A phenylalanine at the end of a helix, flanked by a leucine and other aromatic rings, marked the binding site on this target, a VOC family protein from Dorea. Facing it was a 66-residue minibinder that made contact through two helices.

Target sequence: MGKHTAHGYLVEDVYKEAEKFTKLFGFKPARIDETFAGFPMEGKVEFFLWQWKHLEDNLGKEVMAKVKYRDQQAIRCDTPEEVDEAYEQLKAEGMEFISEPKDYEWNARCVYFLDASGHMWEIYCWTGAVPLGDLDPAKEKNGL

Starting binder: MRSEELRELAEELFEDMERFLGALIRRGDPDAPELLEEAYKFFRSFLPEEDARAIRDYFRDLLRRR

The two are predicted to dock like this:
């Protein structure tokens, strides 16, 4: 399947929220722009901020209308094929997918589902250079 | 499954918050109450309500003592 690698918060204004998280937790983003911020963490799960509008523009308003919580959990696969395999397996087991596997402009193959409690999950694999900086590209930060 | 990883993350964040928000509170930073409310909303998004309230109440007590 994949590994739970990140927890994110979907926000309106990435720069404003990043400043708040810096004041709260002392983090500095490894990368930040108006759509995304990535924060290295000591533990196994990293933290990110993702602009709601950017994700909505890419998944569609009908998809995002189903999302009622602002958190997102991300599971990284080692290959793009594993993303599709996980989708087929979990869908057959009754998981509520809100998208189909797709290659996105941020160089990842991603698919999204809602868990039983209604929280959003991403299953993904990098398909190229990570345009958002050091946010857990396949071993780029810790060696390849 | 999801719950254990998120609780571990929350513990790491709480330790950082105690260092950094705690310092803001102790020096009387006027933004501290608003930052605490935002932190509570954030924790509530992935923790049980009882746990998010416990974190908020800990820091509310620090605010009252400053």
């Amino acid at each position: 399947m994949g590994k739970h690698t990140a927890h994110g918060y979907l926000v309106e204004d990435v720069y404003k929220e990043a400043e708040k998280f810096t004041k709260l937790f002392g983090f500095k983003p490894a990368r930040i722009d108006e759509t995304f911020a990535g924060f290295p963490m000591e533990g196994k799960v990293e933290f990110f901020l993702w602009q709601w509008k950017h994700l909505e523009d890419n998944l569609g308003k009908e998809v995002m209308a189903k999302v009622k919580y602002r958190d997102q959990q991300a599971i990284r696969c080692d290959t793009p094929e594993e993303v599709d395999e996980a989708y087929e397996q979990l869908k057959a087991e009754g998981m509520e997918f809100i998208s189909e596997p797709k290659d996105y402009e941020w160089n990842a193959r991603c698919v999204y589902f809602l868990d039983a409690s209604g929280h959003m999950w991403e299953i993904y694999c990098w398909t190229g250079a990570v345009p958002l900086g050091d946010l857990d590209p396949a071993k780029e930060k810790n060696g390849l | 499954m999801r719950s254990e990883e998120l609780r571990e993350l929350a513990e790491e964040l709480f330790e950082d918050m105690e260092r950094f928000l705690g310092a803001l509170i102790r020096r009387g930073d006027p933004d501290a109450p608003e930052l605490l409310e935002e932190a509570y909303k954030f924790f509530r998004s992935f923790l049980p309500e009882e746990d998010a309230r416990a974190i908020r109440d800990y820091f509310r007590d620090l605010l009252r003592r400053r």

All structures and binding outcomes here were computed predictions, and none was measured. Each variant changed one binder residue in the incumbent, the best design so far.

The first variant changed Ala39 to Glu in the second helix, and was predicted to bind far more loosely than the incumbent. Alanine had rested against the target's Leu24, whereas the variant could not be placed reliably. A larger, charged side chain probably fitted poorly against that greasy surface.

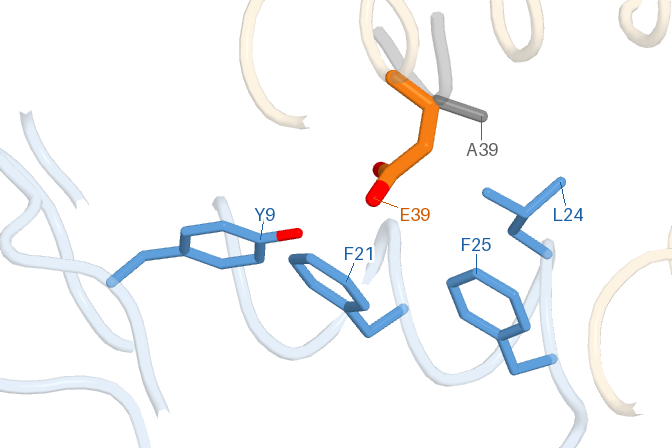
Ala39 to Glu, with the old side chain in gray, the new one in orange, and target residues Tyr9, Phe21, Leu24 and Phe25 in blue. In every panel, a dashed line is a polar contact in that particular model; some don't hold up in repeat predictions, and the text doesn't count them.

Variant Phe42 to Val behaved as a severely compromised binder in the prediction. The ring had reached from the second helix to the target's His7, Tyr9, Phe21 and Phe47. With valine, likely too short to span this aromatic cluster, no convincing complex emerged.

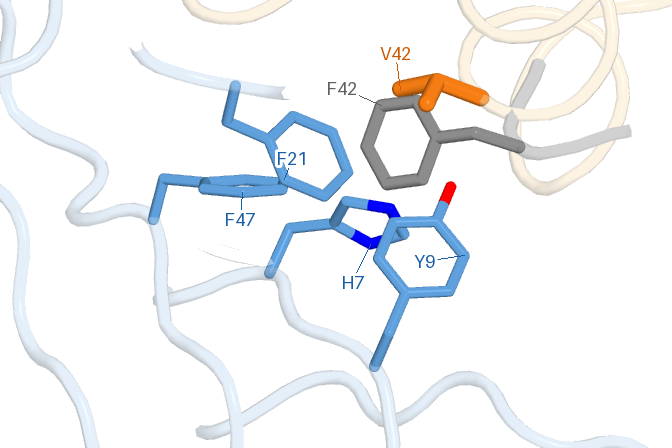
Phe42 to Val among the target's His7, Tyr9, Phe21 and Phe47.

Predicted affinity after changing Lys41 to Arg turned out essentially unchanged, so lysine stayed. Either side chain only grazed the target's Tyr9 from the second helix, and the positive charge was preserved.

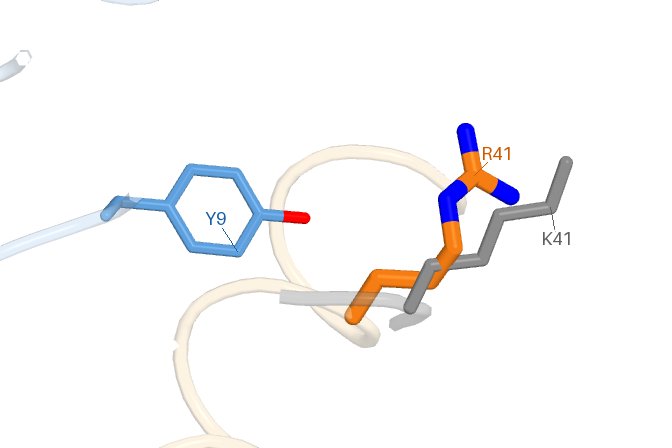
Lys41 to Arg beside the target's Tyr9.

Put simply, Asp16 to Ile made the modelled binder stick far less tightly. This first-helix aspartate had lain against the target's Phe25, and the variant had no dependable binding position. A hydrophobic residue might seem a natural partner for that ring, and the contacts did not explain the loss.

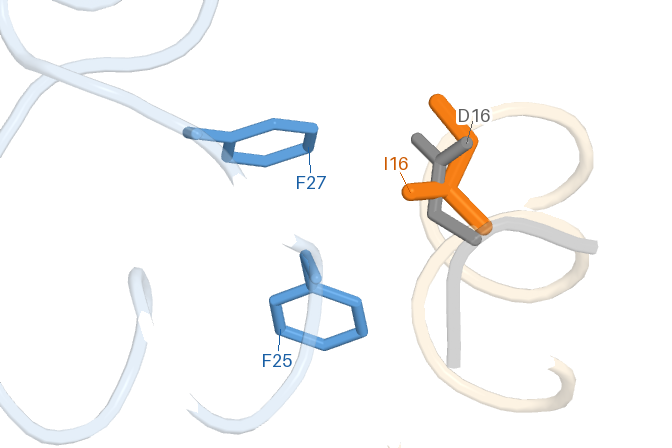
Asp16 to Ile, overlaid on the earlier design's pose, with the target's Phe25 and Phe27.

Changing Leu9 to Phe greatly stabilized the predicted complex, and this variant became the incumbent. From the first helix, leucine had touched the target's His7 and Met41; phenylalanine kept His7 and reached Phe47, suggesting that a ring filled this aromatic corner better. Elsewhere, binder Glu5 gained a hydrogen bond to target His4 and binder Glu38 a salt bridge to target Lys20, while binder Glu12 let go of target Met41 and Glu42.

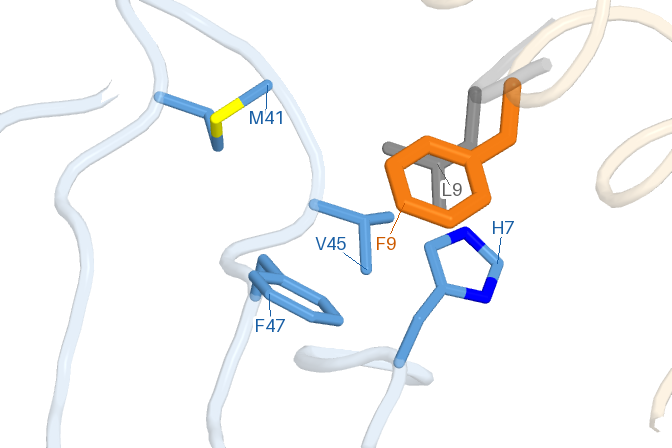
Leu9 to Phe with the target's His7, Met41, Val45 and Phe47.

Next came Met17 to Val, predicted to be a far looser binder than the incumbent. Methionine had extended from the first helix to the target's Phe25, and the variant could not be confidently positioned. Valine is shorter and branches next to the backbone, which may have cost both reach and helix stability.

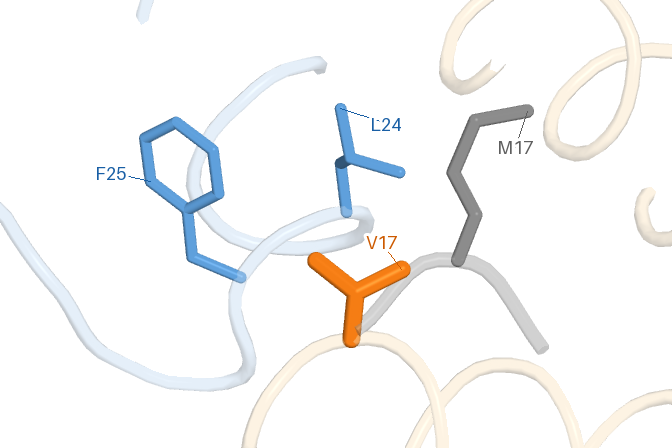
Met17 to Val near the target's Leu24 and Phe25.

Variant Ser45 to His behaved as a much weaker binder in the model. The small serine had sat on the second helix against the target's Tyr9. Histidine may have crowded that spot, although there was no trustworthy complex to inspect.

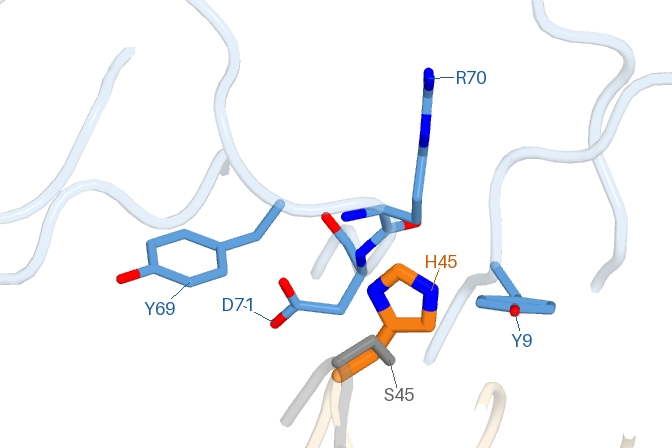
Ser45 to His, overlaid on the earlier design's pose, with the target's Tyr9, Tyr69, Arg70 and Asp71.

Computed affinity following Ser45 to Asp turned out far lower. Aspartate still touched the target's Tyr9, but binder Phe46 lost contact with target Asp71, and binder Glu38 no longer nestled against target Lys20. Placing a negative charge near Asp71 plausibly added repulsion to the extra bulk.

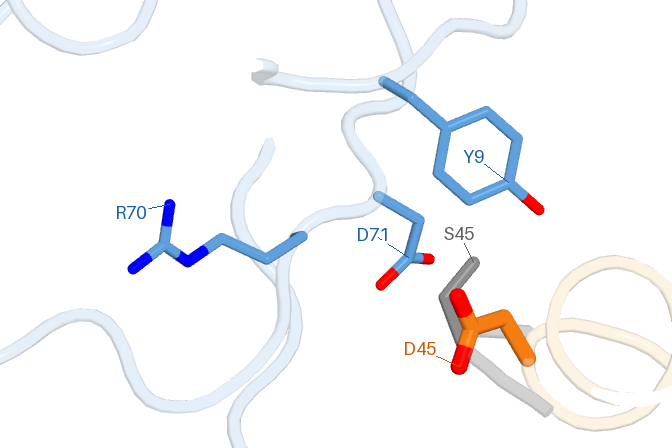
Ser45 to Asp with the target's Tyr9, Arg70 and Asp71.

In short, Ser45 to Tyr was predicted to make the binder hold on much less tightly. Tyrosine kept the contact with target Tyr9, added His7 and hydrogen-bonded to Asp71. However, the binder shifted, separating its Phe9 from target His7 and its Arg2 from target Trp121. The big ring apparently gained its own contacts at the expense of the overall fit.

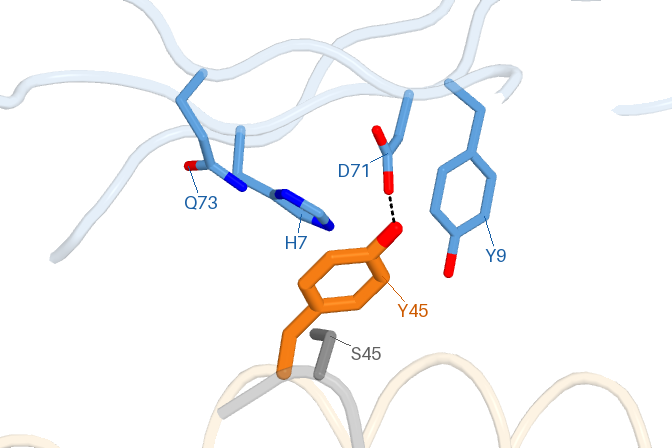
Ser45 to Tyr, with the old binder overlaid on the new pose, and the target's His7, Tyr9, Asp71 and Gln73.

Changing Asp16 to Gln left the predicted complex about as stable as before, and the incumbent stood. Glutamine stayed against the target's Phe25 and added a hydrogen bond to its backbone. Gains and losses elsewhere, including loss of the bond from binder Glu5 to target His4, may have evened things out.

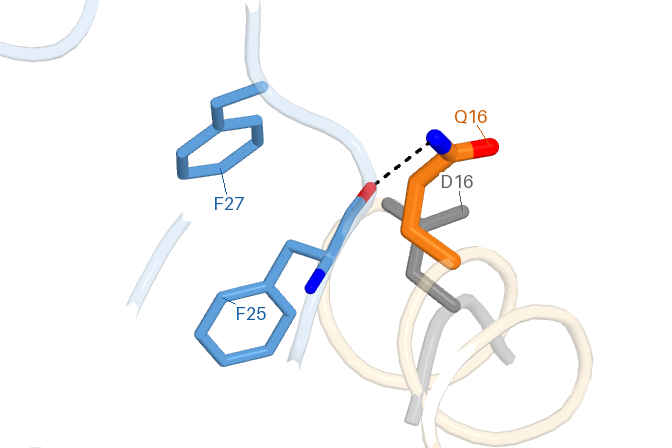
Asp16 to Gln beside the target's Phe25 and Phe27.

With Phe20 to Tyr, the resulting binder was predicted to be about as tight as the incumbent, which stayed. Both rings lay against the target's Phe25 and Gly26 from the first helix, so the added hydroxyl seemed to matter little.

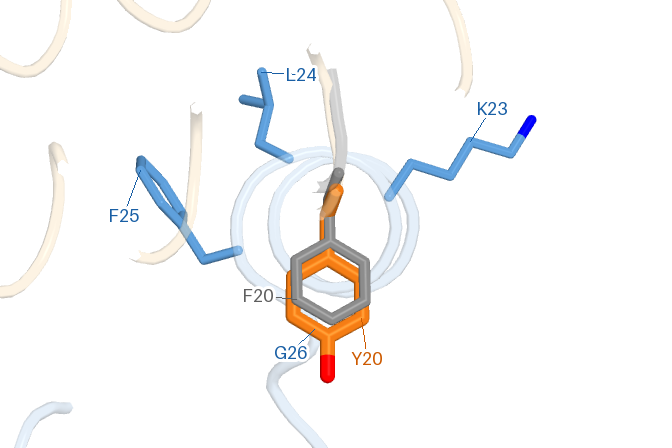
Phe20 to Tyr with the target's Lys23, Leu24, Phe25 and Gly26.

Variant Phe42 to Met was modelled as a badly compromised binder. Methionine retained the target's Tyr9 and Phe21, added Phe25 and hydrogen-bonded to Tyr9 through its own backbone, but lost Phe47. Together with the valine result, this suggested that the cluster needed a broad, flat ring more than hydrophobicity alone.

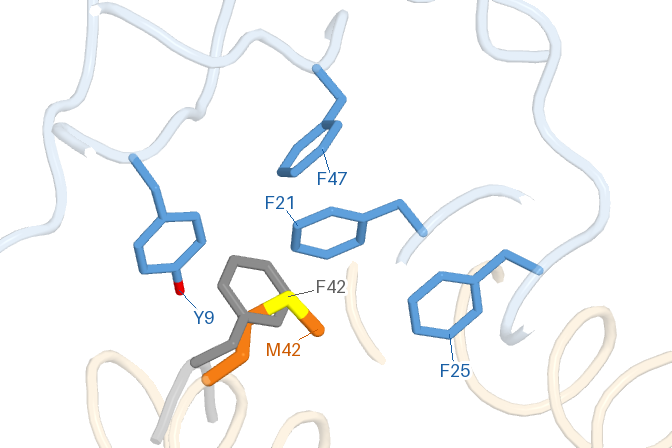
Phe42 to Met among the target's Tyr9, Phe21, Phe25 and Phe47.

Predicted affinity following Asp16 to Arg turned out higher, and Arg16 joined Phe9 in the incumbent. Like glutamine, arginine touched the target's Phe25 and hydrogen-bonded to its backbone, but it also reached Phe27. That extra reach may explain why only arginine helped. Meanwhile, binder Phe9 picked up target Val45, and binder Glu12 regained target Met41 and the backbone of Glu42.

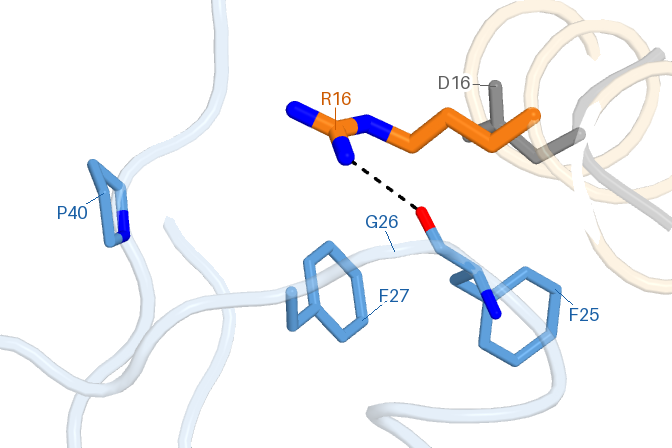
Asp16 to Arg with the target's Phe25, Gly26, Phe27 and Pro40.

Put simply, Phe20 to Ile made the modelled binder grip far less tightly. Isoleucine kept the target's Phe25 but traded Gly26 for Leu24, and binder Leu13 and Phe46 lost target Met41 and Asp71, respectively. A branched side chain probably could not lie over the glycine as a flat ring did.

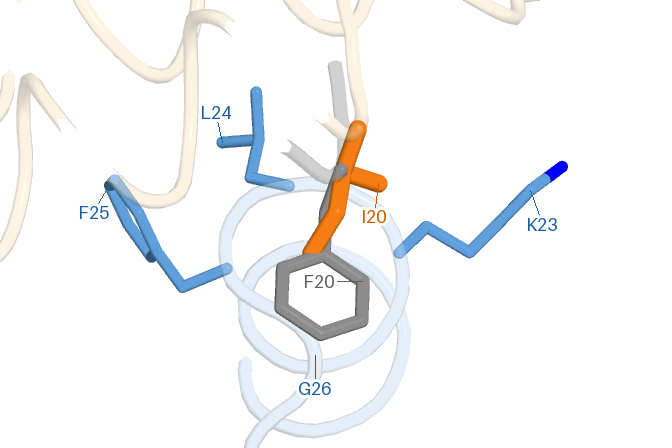
Phe20 to Ile near the target's Lys23, Leu24, Phe25 and Gly26.

Changing Met17 to Leu left the complex's computed stability roughly unchanged, and methionine was retained. Leucine maintained the contact with target Phe25 and added Leu24. It is longer than valine and more comfortable in a helix, which may be why it was tolerated.

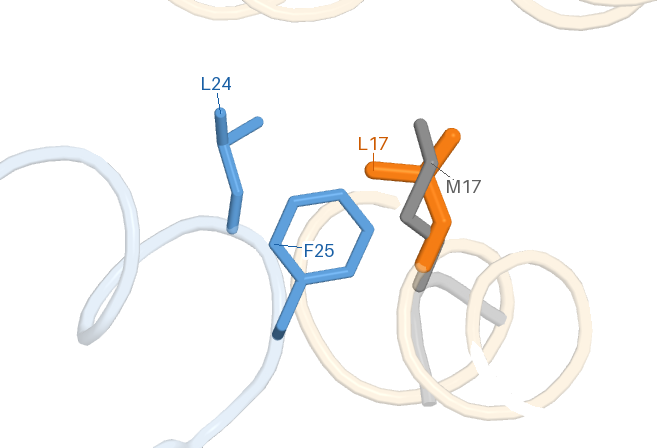
Met17 to Leu beside the target's Leu24 and Phe25.

Then came Ser45 to Val, predicted to bind more loosely than the incumbent. Serine now only brushed the target, whereas valine pressed against its Arg70 and Asp71. Binder Phe9 lost target Val45, and binder Phe42 lost target Phe25, hinting that even modest bulk here disturbed the seating of both helices.

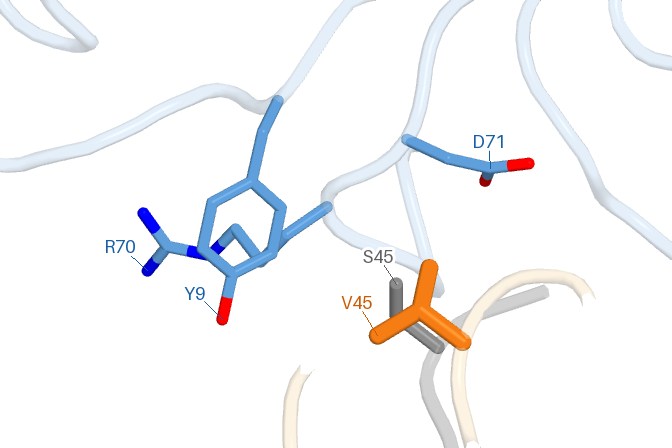
Ser45 to Val with the target's Tyr9, Arg70 and Asp71.

Variant Lys41 to Trp behaved much like the incumbent in the prediction and was not kept. Even this large ring merely skimmed the target's Tyr9, as lysine had, consistent with a position on the rim of the interface.

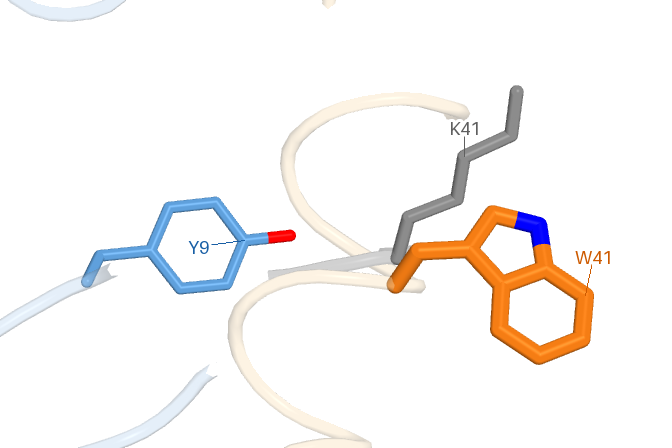
Lys41 to Trp beside the target's Tyr9.

Computed affinity after Phe20 to Thr turned out lower. Threonine still touched the target's Phe25 but lost Gly26. Its new hydrogen bond to the backbone of target Leu24 may have made losing the ring less costly than it was with isoleucine.

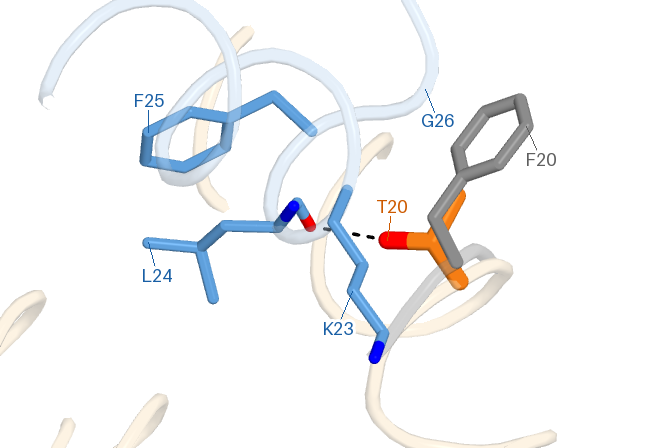
Phe20 to Thr with the target's Lys23, Leu24, Phe25 and Gly26.

The best design carried Leu9 to Phe and Asp16 to Arg, and was predicted to bind far better than the starting binder.

Final binder: MRSEELREFAEELFERMERFLGALIRRGDPDAPELLEEAYKFFRSFLPEEDARAIRDYFRDLLRRR

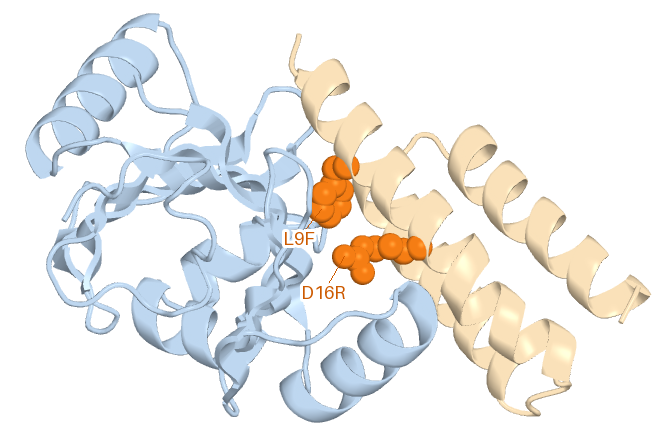
The whole final complex, with the target in pale blue, the binder in pale orange, and the changed side chains Phe9 and Arg16 as orange spheres.

The predictions favored a binder that met this target's aromatic surface with rings of its own: phenylalanine at binder positions 9 and 42, both reaching target His7 and Phe47, and phenylalanine or tyrosine at 20, over target Phe25 and Gly26. Beside Phe25 they favored methionine or leucine at binder position 17 and arginine at 16, long enough to pair a hydrogen bond to the target's backbone with a contact on Phe27. Salt bridges from binder Asp31 and Glu38 to target Lys23 and Lys20 bordered this core, though neither position was varied.

The predictions also favored keeping binder Ala39 and Ser45 small, while position 41 tolerated both replacements tried. The changes to avoid were glutamate at 39, extra bulk at 45, loss of the ring at 20 or 42, and side chains that branch next to the backbone at 16 or 17.